# Point mutations in a minibinder against a host attachment protein

The binder covers a surface of the host attachment protein from Gammaproteobacteria where a strand lies beside a helix, presenting backbone groups, small side chains, and several lysine and arginine residues. The binder has 75 residues and meets this surface with two helices.

Target sequence: MKKTWVVVAEGSRARIFEANSRVKPMTELEDLSHPKSRAKVLDINADNAGKVYDRMGQGIHHMESEVDPKTHEADMFAKEVAEHIEKARATNRFEELVLVGEPKFIGMVRKHLHAPTLKTLVKTVSKNLIRADEETIRKAAIELE

Starting binder sequence: DEEFAKAVRDALWDLFMALANRADEIEDRGGDPRVVRALRELADAVLREENRVNRIYIRLLREREARERRGGRRR

Here is the predicted structure of the unmutated complex.
């Protein structure tokens, strides 16, 4: 089989697996965590929930960014996940890609992927398997159809 | 051909996202969980078809690229 990366992701965490066999366990390469992205958002926005007045004085008052920080964090994390995938594709770390996750987040990740990487995307699975074991993820992503 | 398969895949992806988003909207408003479930099941079926068409597209694209390497020319 072609060398495949299986990326299981949600808005706050991603697990990246490398598969070289449909039946043998995959190797988990990365476990990316949202806390770093949330920490950066807090550096920008945490005091901002009460500081609309001091930075730009702009339309931050809309929603006070309460939905925006969560959406912004998810989009920032989706971009971070996409950048990992792009670097790996550019350095030939995989030939095929499988994305696993809830539709909204997977859609965000796809939007940050460039065309050459999208051409490696052979399957999308719309299930949140971030807490699932390797065997469950492998069966959903690689085995059979 | 590959362009047709890509267009069908793209349409199926758009439909999948629309169904998933609608299910989320109804759930966020406290709508009937049976309707939400039905929409998510339909979205899953559409995504399975999108995956199937995407495999066809990828195969055709790879075949075209292989032909172009072997032929070495444009016609």
């Amino acid at each position: 089989m072609k060398k495949t990366w299986v990326v299981v992701a949600e808005g706050s965490r991603a697990r990246i697996f490398e598969a070289n066999s449909r039946v043998k366990p995959m190797t988990e390469l990365e476990d990316l965590s949202h806390p770093k992205s949330r920490a950066k958002v807090l550096d920008i926005n945490a005091d901002n929930a009460g500081k609309v007045y001091d930075r730009m004085g702009q339309g931050i008052h809309h929603m006070e960014s309460e939905v925006d920080p969560k959406t912004h964090e998810a989009d920032m994390f989706a971009k971070e996940v996409a950048e990992h995938i792009e670097k790996a594709r550019a350095t030939n770390r995989f030939e095929e890609l499988v994305l696993v996750g809830e539709p909204k987040f997977i859609g965000m990740v796809r939007k940050h992927l460039h065309a050459p990487t999208l051409k490696t995307l052979v399957k999308t699975v719309s299930k949140n398997l971030i807490r699932a074991d390797e065997e469950t993820i492998r069966k959903a992503a690689i085995e059979l159809e | 051909d590959e362009e047709f398969a890509k267009a069908v895949r793209d349409a199926l992806w758009d439909l999948f996202m629309a169904l998933a988003n609608r299910a989320d909207e109804i759930e966020d408003r406290g709508g009937d969980p049976r309707v939400v479930r039905a929409l998510r099941e339909l979205a899953d079926a559409v995504l399975r078809e999108e995956n199937r068409v995407n495999r066809i597209y990828i195969r055709l694209l790879r075949e075209r690229e292989a032909r172009e390497r072997r032929g070495g020319r444009r016609r």

All structures and binding effects described here are computed, and none is measured. Each mutant is compared with its parent, the best design up to that point.

## W13→E

W13→E, in the binder's first helix, is expected to reduce affinity greatly. The parent's tryptophan rests against target R110 and T124, whereas the mutant cannot be placed reliably on the target. Glutamate could in principle pair with the arginine, but its charge apparently cannot substitute for a broad aromatic ring. W13 stays.

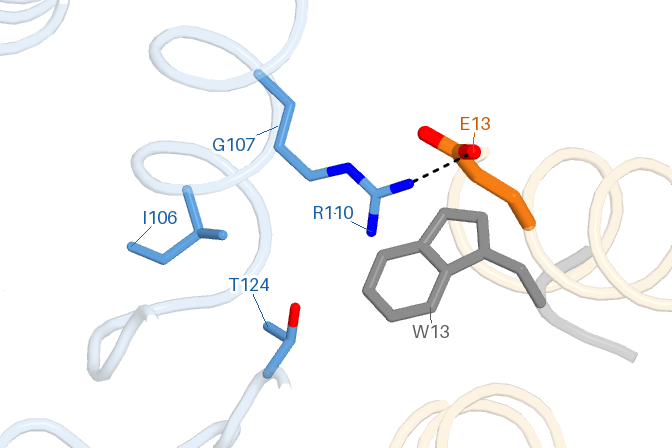
Binder W13→E near target I106, G107, R110 and T124, with the old side chain in gray, the new one in orange and target residues in blue. Here and below, any dashes link polar atoms that lie close in one sampled model; the discussion ignores those that don't recur across predictions.

## E65→T

Lower affinity is predicted for E65→T, in the second helix. Binder E65 has no consistent contact with the target, yet the threonine mutant lacks a well-defined binding mode. The contacts do not explain this loss, and the parent is kept.

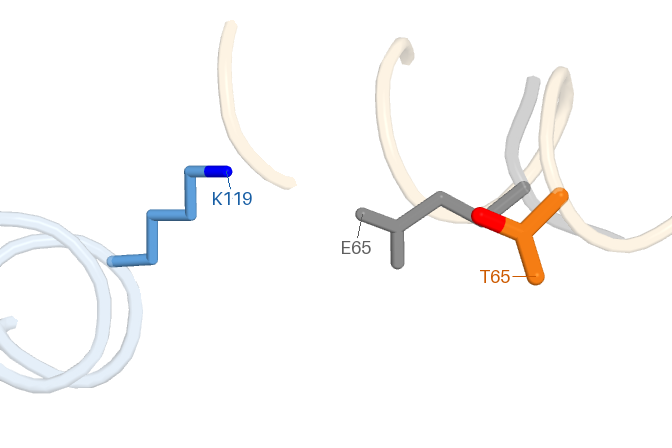
Binder E65→T, shown with target K119.

## R62→Y

R62→Y is expected to reduce affinity. Binder R62, in the second helix, forms a salt bridge with target E96 and lies against target K2 despite their like charges. With tyrosine, the binder's placement becomes uncertain. Losing the salt bridge may cost more than relieving the repulsion gains, and R62 is retained.

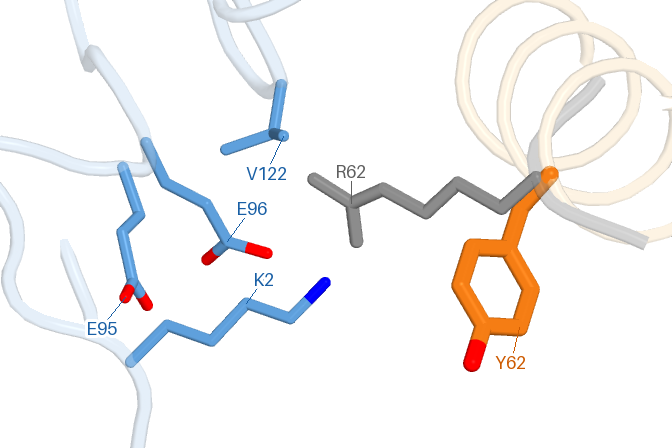
Binder R62→Y among target K2, E95, E96 and V122.

## L61→Y

L61→Y is expected to enhance affinity substantially. Both leucine and tyrosine at this second-helix position lie against target K119, and in the mutant the neighboring binder R62 also packs against its salt-bridge partner, target E96. An aromatic face suits lysine's long aliphatic chain and positive tip, which may account for the gain. This mutant becomes the parent.

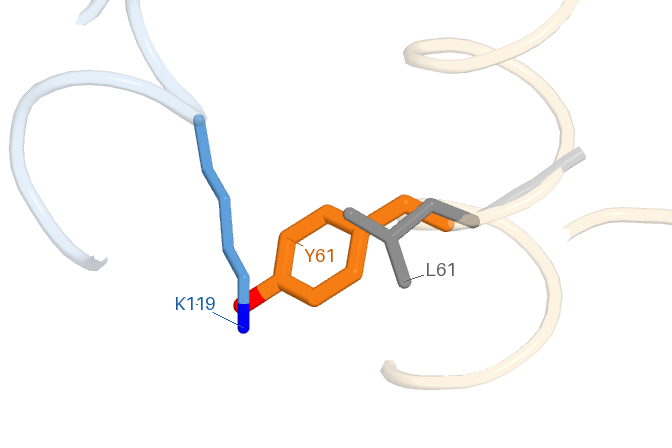
Binder L61→Y beside target K119.

## W13→K

A large drop in predicted affinity follows W13→K. The tryptophan's packing against target R110 and T124 gives way to a poorly defined complex. Lysine may be repelled by R110, but because glutamate also fares badly here, loss of the ring is the likelier shared cause. The mutation is dropped.

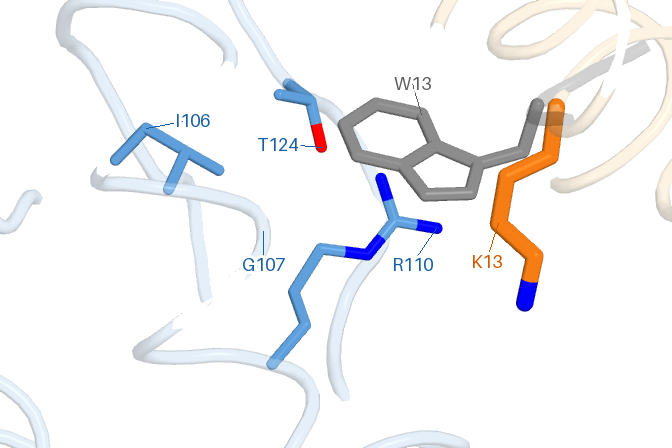
Binder W13→K with target I106, G107, R110 and T124.

## Y57→I

Y57→I, in the second helix, is expected to reduce affinity sharply. Binder Y57 only grazes target K119, yet no dependable arrangement emerges with isoleucine. So light a contact does not explain the size of the effect, although a β-branched side chain may suit the helix less well. Y57 remains.

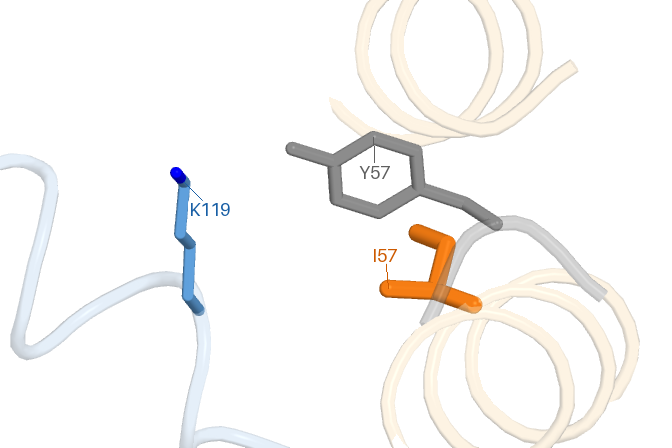
Binder Y57→I next to target K119.

## N51→L

The N51→L mutant is predicted to bind much more weakly. From the second helix, binder N51 packs against target K123 and hydrogen-bonds to the backbone of target T124. Leucine is similar in size but cannot make that bond, which plausibly explains why the mutant has no settled position on the target. The parent stands.

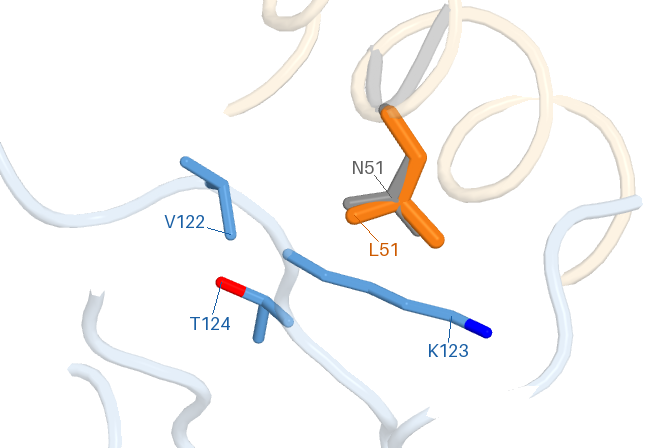
Binder N51→L, overlaid on the parent's pose, with target V122, K123 and T124.

## D44→H

D44→H is expected to reduce affinity considerably. Binder D44, in the second helix, hydrogen-bonds to target S126 in the starting design, though it only brushes that serine in the current parent. Histidine leaves the binding mode unresolved. Its bulkier ring may fit poorly where a short hydrogen-bond acceptor sits comfortably, and D44 is kept.

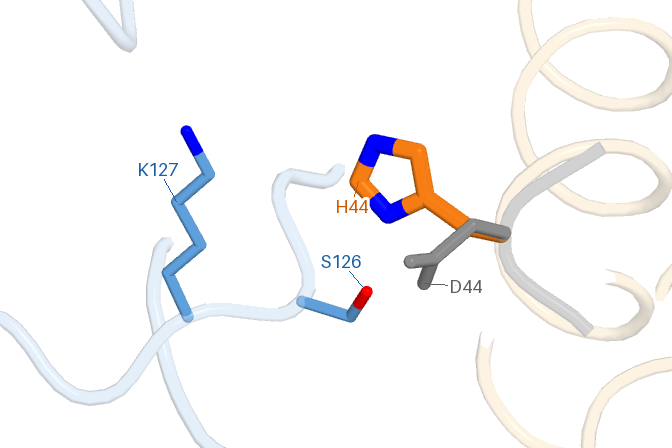
Binder D44→H near target S126 and K127.

## E50→Q

E50→Q, in the second helix, is expected to enhance affinity. The parent's glutamate forms a salt bridge with target R110, while glutamine makes only glancing contact with it. The contacts alone do not explain the gain. One possibility is that a neutral amide is easier than a carboxylate to shield from water at the interface. The mutant becomes the parent, now carrying E50→Q + L61→Y.

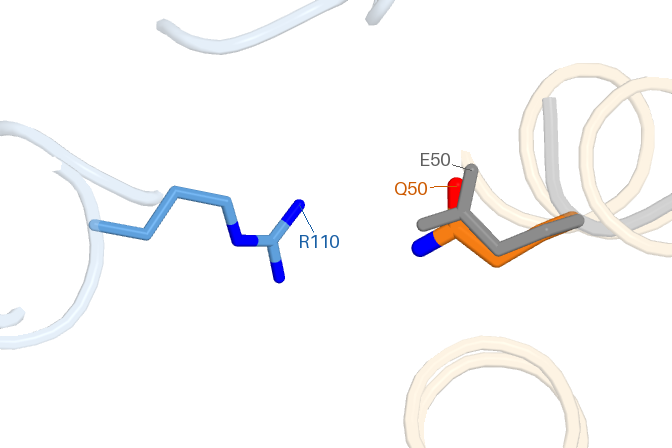
Binder E50→Q beside target R110.

## I58→D

Predicted affinity falls steeply with I58→D. Binder I58, in the second helix, sits against target K119, and the aspartate mutant yields no trustworthy complex. Although aspartate complements lysine's charge, this position appears to need nonpolar bulk against the lysine's carbon chain. I58 is retained.

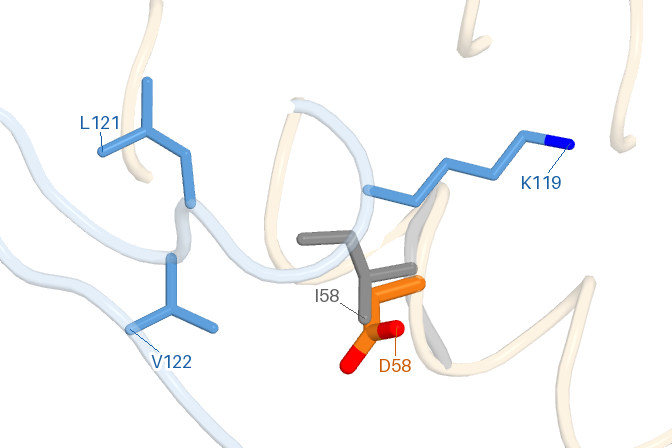
Binder I58→D, overlaid on the parent's pose, with target K119, L121 and V122.

## L47→Y

L47→Y is expected to reduce affinity by a wide margin. Binder L47 reaches from the second helix to target T124, V125 and S126, but with tyrosine the binder's position is in doubt. The longer, rigid ring probably cannot fit where leucine lies close against the strand. The parent is unchanged.

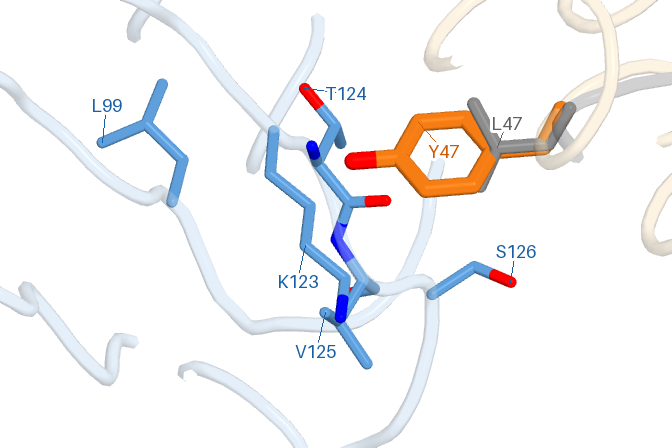
Binder L47→Y, overlaid on the parent's pose, with target L99, K123, T124, V125 and S126.

## R74→P

R74→P leaves predicted affinity essentially unchanged. Neither residue makes a lasting contact with the target. Proline usually disrupts a helix, but at the very end of the binder's second helix there is presumably little to disturb. The mutation is not carried forward.

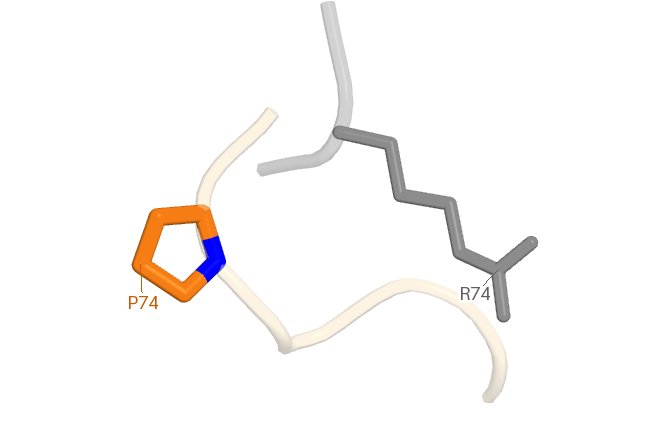
Binder R74→P, with the parent overlaid on the mutant's pose and no target residue close enough to draw.

## D28→R

No appreciable change in affinity is expected from D28→R. This first-helix position does not steadily engage the target with either side chain, which is probably why it tolerates a charge reversal. The parent keeps D28.

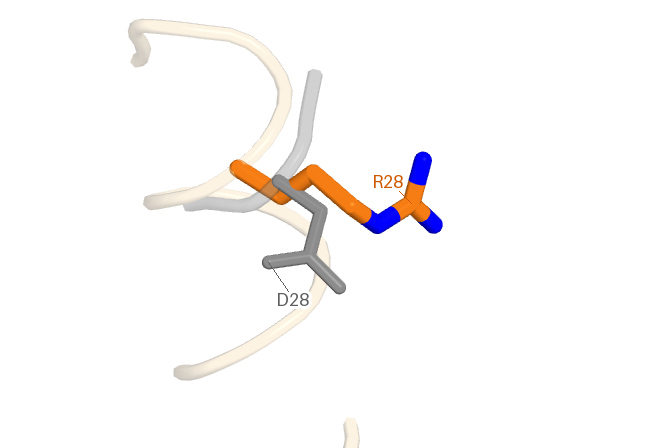
Binder D28→R, with no target residue near enough to show.

## N51→E

N51→E is expected to reduce affinity severely. The parent's contact with target K123 and hydrogen bond to the T124 backbone give way to an uncertain placement. Glutamate is polar and might attract the lysine, but like leucine it has no side-chain hydrogen-bond donor. Together, these mutants suggest a specific need for the amide of N51, which stays.

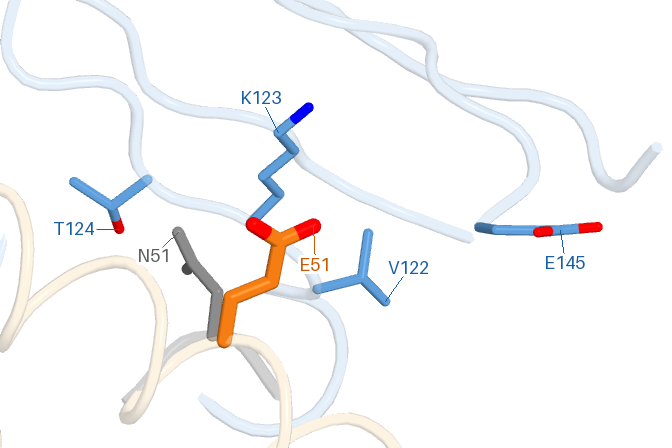
Binder N51→E, overlaid on the parent's pose, with target V122, K123, T124 and E145.

## R62→L

Weaker binding is predicted for R62→L. Arginine packs against target K2 and E96 and forms a salt bridge with the latter, whereas leucine keeps only a marginal contact with K2. As with tyrosine, removing the like charge near K2 seems not to make up for losing the pairing with E96. The mutation is set aside.

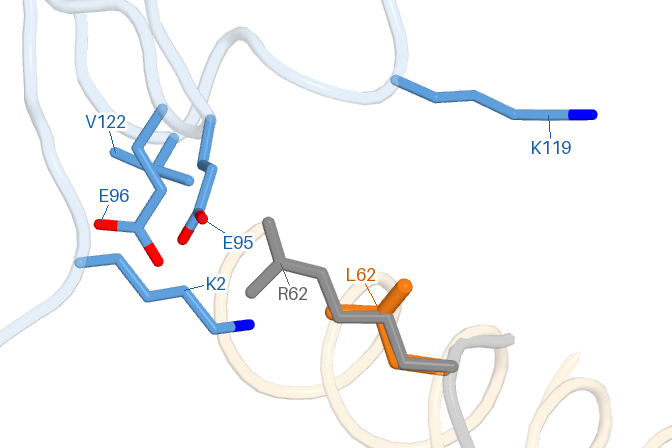
Binder R62→L among target K2, E95, E96, K119 and V122.

## N54→H

N54→H, in the second helix, is expected to reduce affinity greatly. Binder N54 hydrogen-bonds to the backbone of target L121, and the histidine mutant has no reliable bound arrangement. Histidine can form hydrogen bonds too, so the difficulty may lie in its size and geometry. N54 is kept.

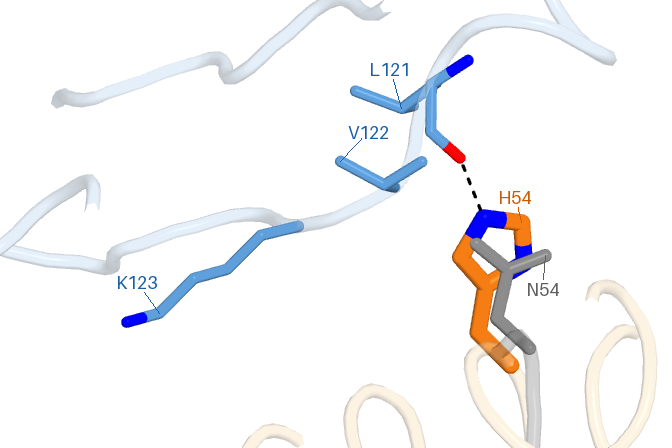
Binder N54→H near target L121, V122 and K123.

## R9→A

R9→A, in the first helix, is expected to enhance affinity. Neither arginine nor alanine touches the target consistently, so the contacts offer no explanation. Alanine may stabilize the helix, or removing a positive charge may help near a target surface rich in basic residues. The mutation is carried forward.

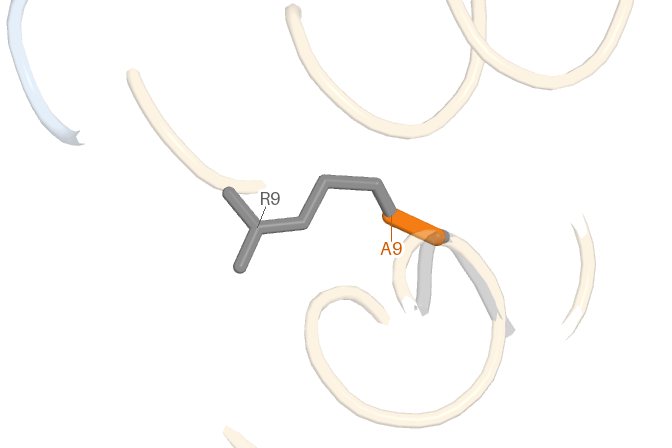
Binder R9→A, with no target residue within drawing range.

## R9→A + E50→Q + L61→Y

The best design overall combines R9→A + E50→Q + L61→Y. It is expected to have much higher affinity than the starting binder, and its interface is modelled with confidence.

Final binder sequence: DEEFAKAVADALWDLFMALANRADEIEDRGGDPRVVRALRELADAVLREQNRVNRIYIRLYREREARERRGGRRR

In the first helix, binder F16, M17 and A20 gather around target P103, with F16 also reaching target S126 and M17 reaching target G107. Binder W13 covers target R110 and T124. The second helix follows the target strand and its flanking loops, where binder D44 hydrogen-bonds to target S126, and binder N51, N54 and R55 bond to the backbone of target T124, L121 and V122, respectively. Binder L47 packs against target T124 and S126, I58 against K119 and V122, and Y61 against K119, while R62 keeps its salt bridge with target E96.

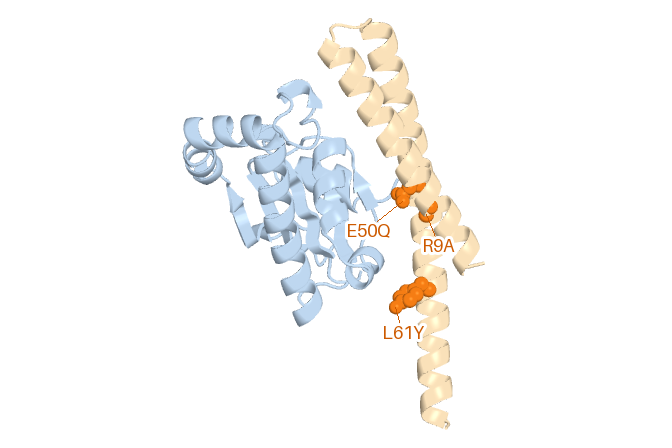
The whole final complex, with the target in pale blue, the binder in pale orange and side chains that differ from the start as orange spheres.

## What this target wants from a binder

The predictions favor aromatic and nonpolar side chains against the target's basic residues: binder W13 on target R110, and binder I58 and Y61 on target K119, with binder Y57 retained alongside. Along the strand they favor a leucine at binder position 47 and short polar side chains, namely aspartate at 44 and asparagines at 51 and 54 that bond to the target backbone. Arginine is preferred at binder position 62, opposite target E96. The nonpolar cluster around target P103 is part of the modelled interface, though no mutant tests it.

The predictions disfavor replacing binder W13 or I58 with charged residues, even ones that complement the target, as well as putting rings at binder positions 44, 47 or 54 or giving up the amide at 51. A salt bridge is not automatically favored, since glutamine outranks glutamate at binder position 50. Away from the direct contacts, the predictions prefer alanine to arginine at binder position 9 and glutamate to threonine at 65, and are indifferent to the mutations tried at 28 and 74.